Nanobody mutations against a DUF2087 domain-containing protein

A glutamine at the end of a helix sat in the middle of this site, with a largely hydrophobic patch on one side and a charged loop on the other. The target was a DUF2087 domain-containing protein, possibly just one domain of it, and the binder was a nanobody. All structures and binding effects here were computed, and none was checked by experiment.

Target sequence: MTIDRFFKEGKLLTIPRKTKDKELIFDYLSTQFSEEKSYTEKEVNEILKAFYPDYAILRRFLVDHHYLIRDAYGKSYQKNTEKISK

Starting nanobody: EVQLVESGGGLVKPGGSLRLSCAASGFTFSTYPMAWFRQAPGKEREFVSAINVISFPHYVDSVKGRFTISRDNAKNSLYLQMNSLRAEDTAVYYCAAGTTFSYRPSKYLYWGQGTLVTVSS

The predicted pose of the binder on its target:
Amino acid sequence: MTIDRFFKEGKLLTIPRKTKDKELIFDYLSTQFSEEKSYTEKEVNEILKAFYPDYAILRRFLVDHHYLIRDAYGKSYQKNTEKISK
Amino acid sequence: EVQLVESGGGLVKPGGSLRLSCAASGFTFSTYPMAWFRQAPGKEREFVSAINVISFPHYVDSVKGRFTISRDNAKNSLYLQMNSLRAEDTAVYYCAAGTTFSYRPSKYLYWGQGTLVTVSS
């Protein structure tokens, strides 16, 4: 199952309701982050806003679903290397 | 069939500039993170720069401020502008495509044959 049906011109059309479809989208978005770099929130937002206008909801989902780990102070984000996205 | 074809390598004096190009075909270029790696004789391939699908770049520290990675999704092309070249930049430069934005060569599925850059007096 490809993710192409969820995108138009590189933009996410909507956030799907089904959990499996959400996981496909989050798996894909997570591939845009390197496991060896810490990101500021501004950098995370810059990456995500290229895909969807409400990038804060995408950021929340990625953290809530354990694709990104936010530090205790909310200052940095890292890709979760223990998350199996495939 | 996937193909990555590098060009733009050559001989240049220290302080000079080169622009590398990588033409991609056989896959949906716009959906793949891309990278440049390099390999000097007798050394392991090392990371140079990577760029995700929305043109967010990353660089190894030794090239920051001198090299600029870019992509043109409409032309299926990846570029590396190399300025202020040094002798230690001498290597074969490889274009790579993978499904994950990464510094590690093992994360890249497709590789070009490389283009030689020689920086010498």

Numbering is sequential along each chain and follows no antibody scheme. In the starting model, the binder's CDR2 met that glutamine, Q32, through N52 and V53. Binder I54 and F56 lay against the target helix carrying I47, and binder H58 touched target K37. CDR3 followed the target from T31 into the loop containing E35 and E36. Each trial was made from the best design so far, the incumbent, and compared with it.

1. F56→L in CDR2 and R104→L in CDR3, made together, were expected to hurt binding. F56 had rested against target K37, Y39, E43 and I47, while R104 had formed salt bridges with target E35 and E36. The variant could not be placed reliably on the target. Losing the ring, the positive charge or both could have been responsible.

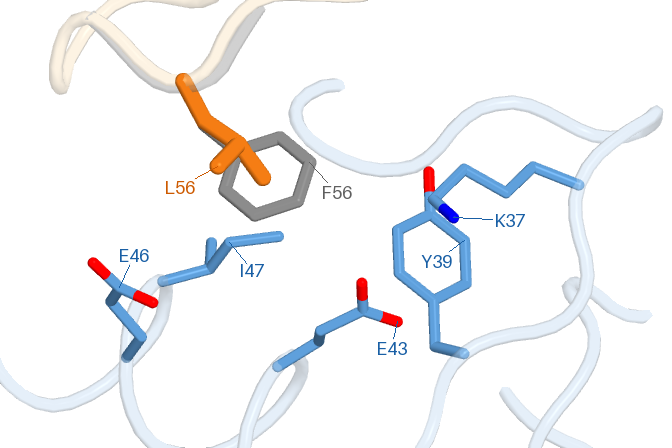
F56→L overlaid on the incumbent's pose, with the old side chain gray, the new one orange, and target K37, Y39, E43, E46 and I47 blue. These views use one predicted model apiece and draw its polar contacts as dashes; the text follows the consensus of the predictions, so the two can differ.

2. F56→Y was predicted to be harmless, though no improvement, so the starting design stayed. Tyrosine kept the contact with target I47 but lost those with K37, Y39 and E43. Elsewhere, binder T100 gained a hydrogen bond to target K79. The retained ring may have been enough, or the new bond may have offset the reduced packing.

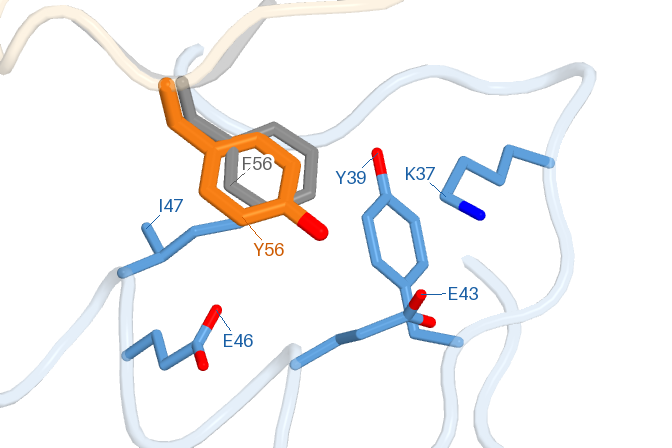
F56→Y beside target K37, Y39, E43, E46 and I47.

3. With F56→K, computed binding went down. No dependable pose emerged to show what the lysine touched. A flexible, charged chain was probably a poor substitute for a flat ring against target Y39 and I47, and target K37 may have repelled it despite the nearby E43.

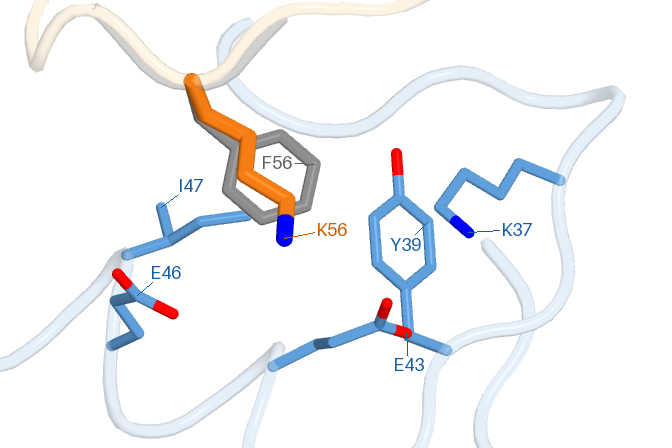
F56→K overlaid on the incumbent's pose, with target K37, Y39, E43, E46 and I47.

4. P33→A in CDR1 plus P105→R in CDR3 left computed binding about the same, and neither was kept. P33 had only grazed target T31 and Q32, and alanine made no consistent contact. Position 105 had no lasting partner as either proline or arginine, which suggested that both positions were peripheral.

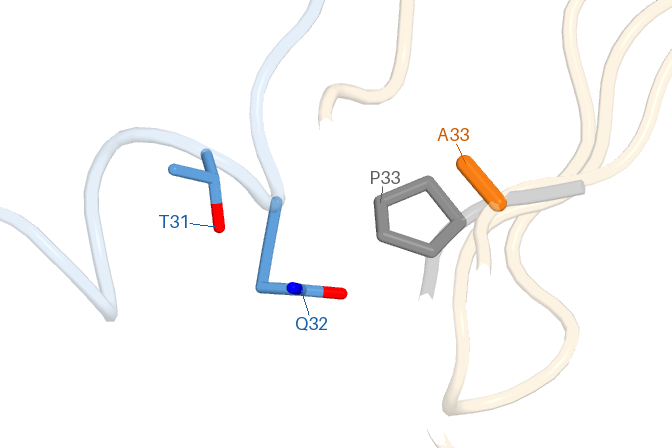
P33→A near target T31 and Q32.

5. The CDR3 pair R104→Y and K107→Y was predicted to destabilize the complex. R104 had paired with target E35 and E36, and K107 had just reached E35. The tyrosines' contacts remained uncertain. Removing positive charge opposite an acidic loop was a plausible cause, but neither this trial nor the first tested R104 alone.

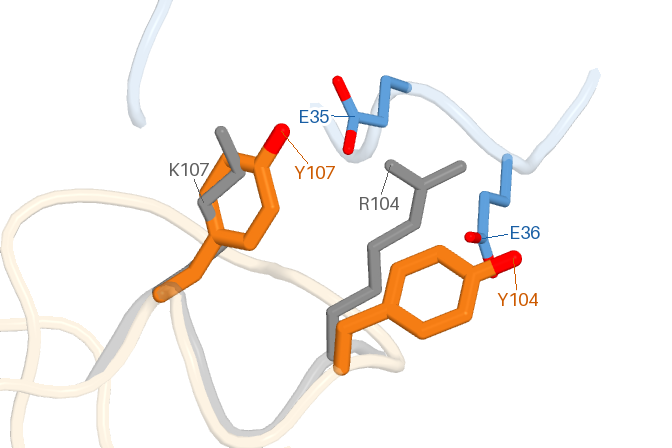
R104→Y and K107→Y overlaid on the incumbent's pose, with target E35 and E36.

6. S102→T in CDR3 was expected to hurt. The serine had made only glancing contact with target S34, and the variant had no trustworthy pose, so the contacts did not explain the result. Threonine's branch next to the backbone might have altered the shape of the loop.

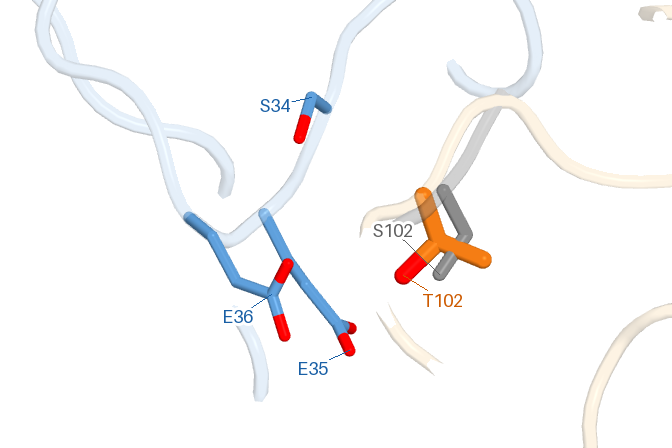
S102→T with target S34, E35 and E36.

7. I54→D in CDR2 was predicted to be harmful. Isoleucine had sat on the hydrophobic patch formed by target I47, A50 and F51. The aspartate's position was unresolved, but the likely problem was a familiar one: burying a carboxylate strips away its water, and nonpolar side chains offer no hydrogen bonds in return.

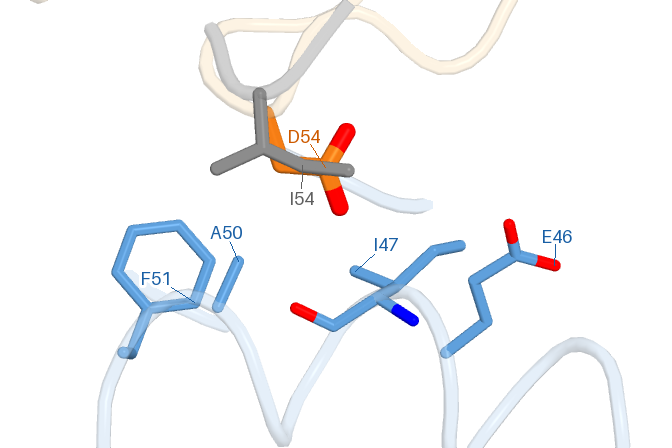
I54→D overlaid on the incumbent's pose, with target E46, I47, A50 and F51.

8. T99→E in CDR3 sent computed binding down. T99 had merely brushed target T31, and the model left the variant's placement in doubt. So slight a contact gave no clear explanation, although a longer, charged side chain could have disturbed the start of the loop.

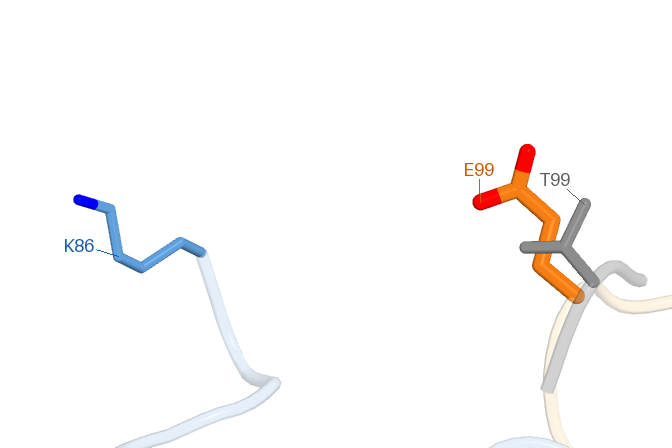
T99→E shown with target K86.

9. V53→G in CDR2 was predicted to destabilize the complex. Valine had nestled against target Q32 and F51 while its backbone hydrogen-bonded to Q32. The glycine variant had no convincing pose. Removing the side chain presumably sacrificed the packing and may also have loosened the backbone that made the bond.

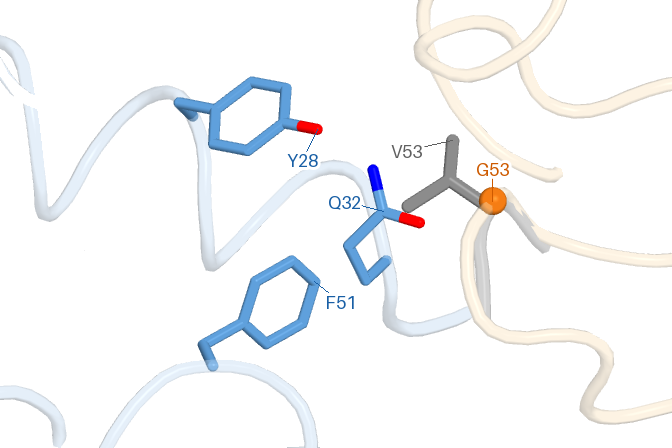
V53→G overlaid on the incumbent's pose, with target Y28, Q32 and F51.

10. V53→I was expected to hurt as well. The model was too uncertain to say whether valine's contacts with target Q32 and F51 survived. Isoleucine is only one carbon larger, so this result, alongside the glycine one, suggested a closely fitted space.

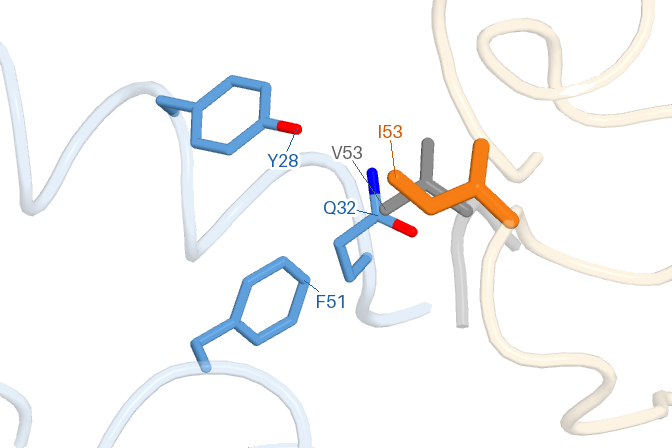
V53→I among target Y28, Q32 and F51.

11. Y103→L in CDR3 was predicted to be helpful, and the variant became the incumbent. Tyrosine had leaned on target E36. Leucine kept that contact and added a hydrogen bond from its backbone to E36. Since leucine's side chain cannot hydrogen-bond, its benefit was probably indirect, with the smaller group letting the main chain settle against the target loop.

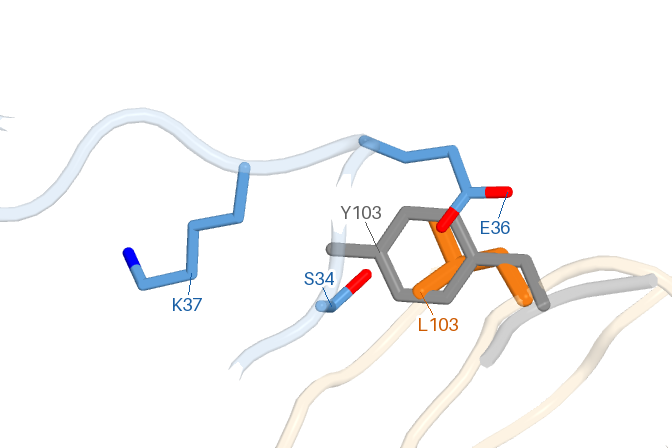
Y103→L beside target S34, E36 and K37.

12. With I54→V, computed binding went up, and V54 joined L103 in the incumbent. Valine touched the same target residues as isoleucine had, I47, A50 and F51, so the contacts alone did not account for the gain. A slightly smaller hydrophobic group may have seated CDR2 more comfortably on the helix, without the cost of aspartate's charge.

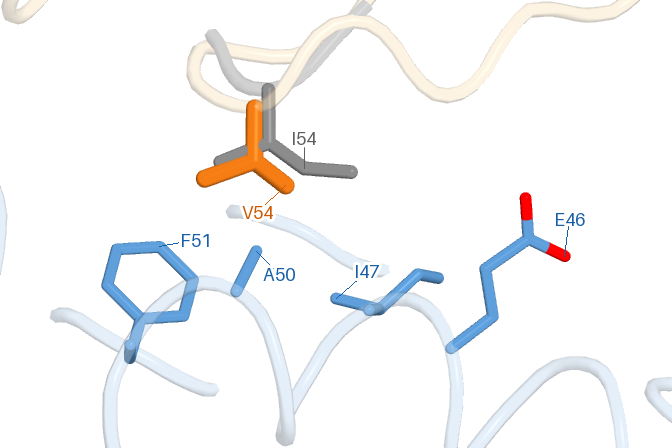
I54→V with target E46, I47, A50 and F51.

13. F56→I was expected to hurt badly. In the incumbent, the ring spanned target K37, Y39, E43, E46 and I47, whereas isoleucine reached only I47. Hydrophobicity alone seemed insufficient. Tyrosine had shown similarly reduced contacts without a penalty in the starting design, so aromatic shape, or that variant's added hydrogen bond, may have made the difference.

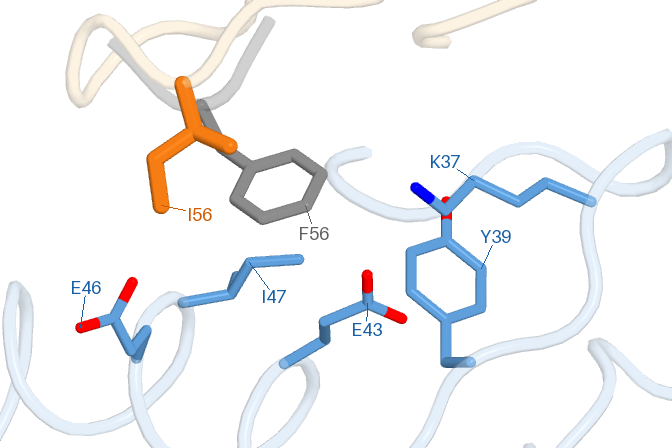
F56→I among target K37, Y39, E43, E46 and I47.

14. V53→Q made computed binding go down sharply. Glutamine still touched target Q32 and formed a hydrogen bond to T31, but the backbone bond to Q32 and the packing against F51 were gone. Binder T100 also gained contact with target T31 and a hydrogen bond to K79. These additions apparently could not replace valine's fit.

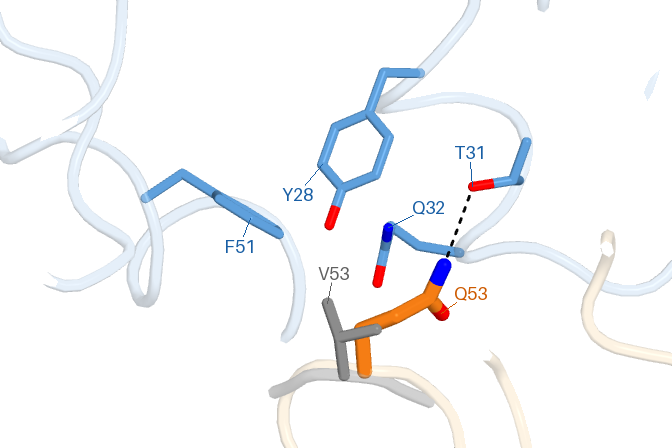
V53→Q with target Y28, T31, Q32 and F51.

15. V53→Y was predicted to destabilize the complex severely. No credible bound arrangement was found. The bulky ring probably could not fit where valine had met target Q32 and F51, consistent with the poor showing of the other larger residues at this position.

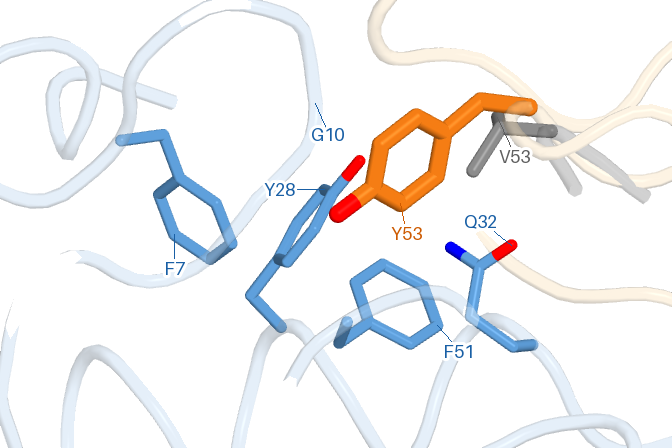
V53→Y with target F7, G10, Y28, Q32 and F51.

16. N52→S in CDR2, combined with K107→R in CDR3, was predicted to be very harmful. N52 had lain against target Q32 and hydrogen-bonded to its backbone, while K107 had only skimmed target E35. The new contacts could not be established. Serine's shorter reach was the likelier culprit, since arginine preserved the charge at 107, but the effects were not separated.

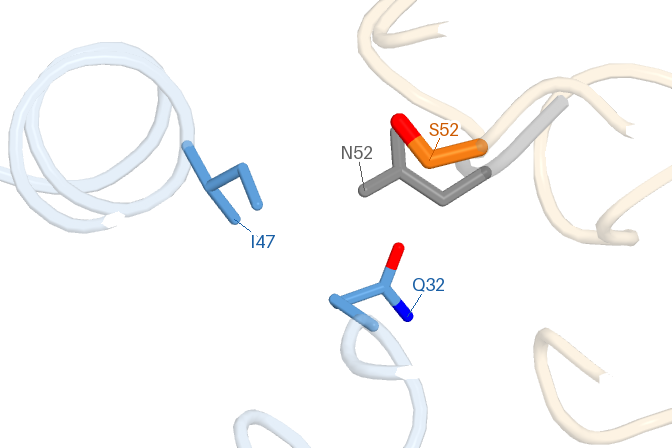
N52→S near target Q32 and I47.

17. N52→H alone was expected to hurt greatly. The variant's pose was unreliable, leaving the fate of the bond to the target Q32 backbone unknown. Histidine can also donate a hydrogen bond, so the result suggested that asparagine's size and geometry mattered beyond its polarity.

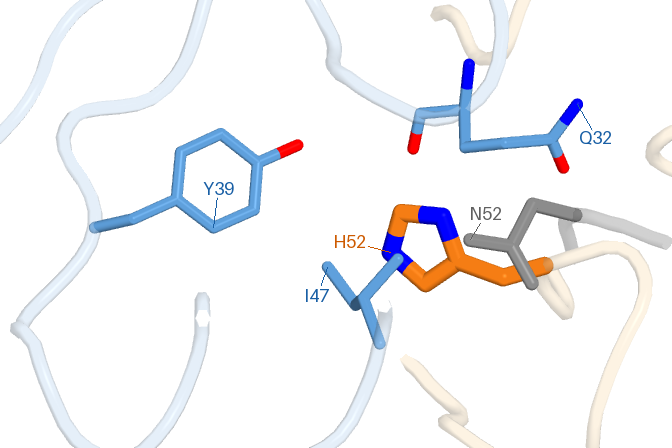
N52→H beside target Q32, Y39 and I47.

18. T100→E and L103→E, both in CDR3, were together predicted to stabilize the complex, and both were kept. T100 had hardly engaged target T31 or K79, whereas E100 packed against T31 and formed a salt bridge with K79. E103 retained the packing and backbone hydrogen bond with target E36, but brought like charges close together, and binder R104 lost its salt bridge to E36. The new pairing with K79 may have outweighed those costs, although neither mutation was tested alone.

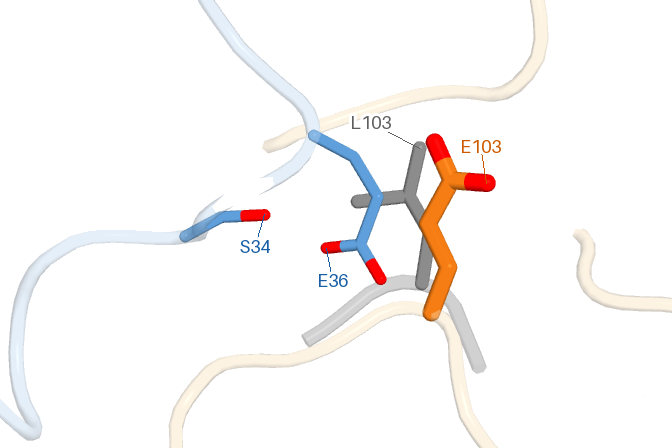
L103→E with target S34 and E36.

The best design overall came from trial 18 and differed from the start by I54→V, T100→E and Y103→E, the last by way of leucine. Its predicted binding was far better than the starting design's, and its interface was modelled with confidence.

Final nanobody: EVQLVESGGGLVKPGGSLRLSCAASGFTFSTYPMAWFRQAPGKEREFVSAINVVSFPHYVDSVKGRFTISRDNAKNSLYLQMNSLRAEDTAVYYCAAGTEFSERPSKYLYWGQGTLVTVSS

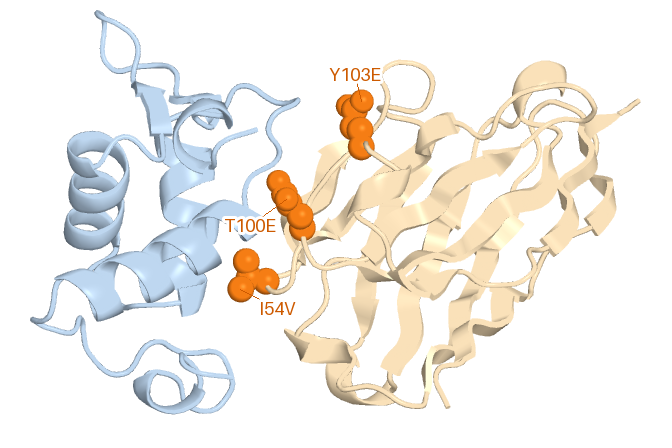
The whole final complex, with the target pale blue, the binder pale orange and the side chains that differ from the start as orange spheres.

For this target, the predictions favored a closely fitted CDR2. That meant asparagine at 52 to reach the backbone of target Q32, and valine at 53 against Q32 and F51, where every replacement tried did worse. Position 54 did best with a compact hydrophobic side chain facing target I47, A50 and F51. Position 56 favored an aromatic ring, with phenylalanine making the broadest contact and tyrosine tolerated.

In CDR3, the favored arrangement combined backbone hydrogen bonds, from binder F101 to target T31 and from position 103 to target E36, with complementary charges: binder E100 opposite target K79, and binder R104 opposite target E35. Support for those charges came from paired mutations, F101 was never varied, and glutamate at 103 was not shown to help by itself.

The predictions argued against resizing residues 52 and 53, placing a charge at 54 or 56, or trading the ring at 56 for an aliphatic chain. They also advised caution about removing positive charge opposite the target's acidic loop, and about treating binder T99 and S102 as free positions just because their contacts were light.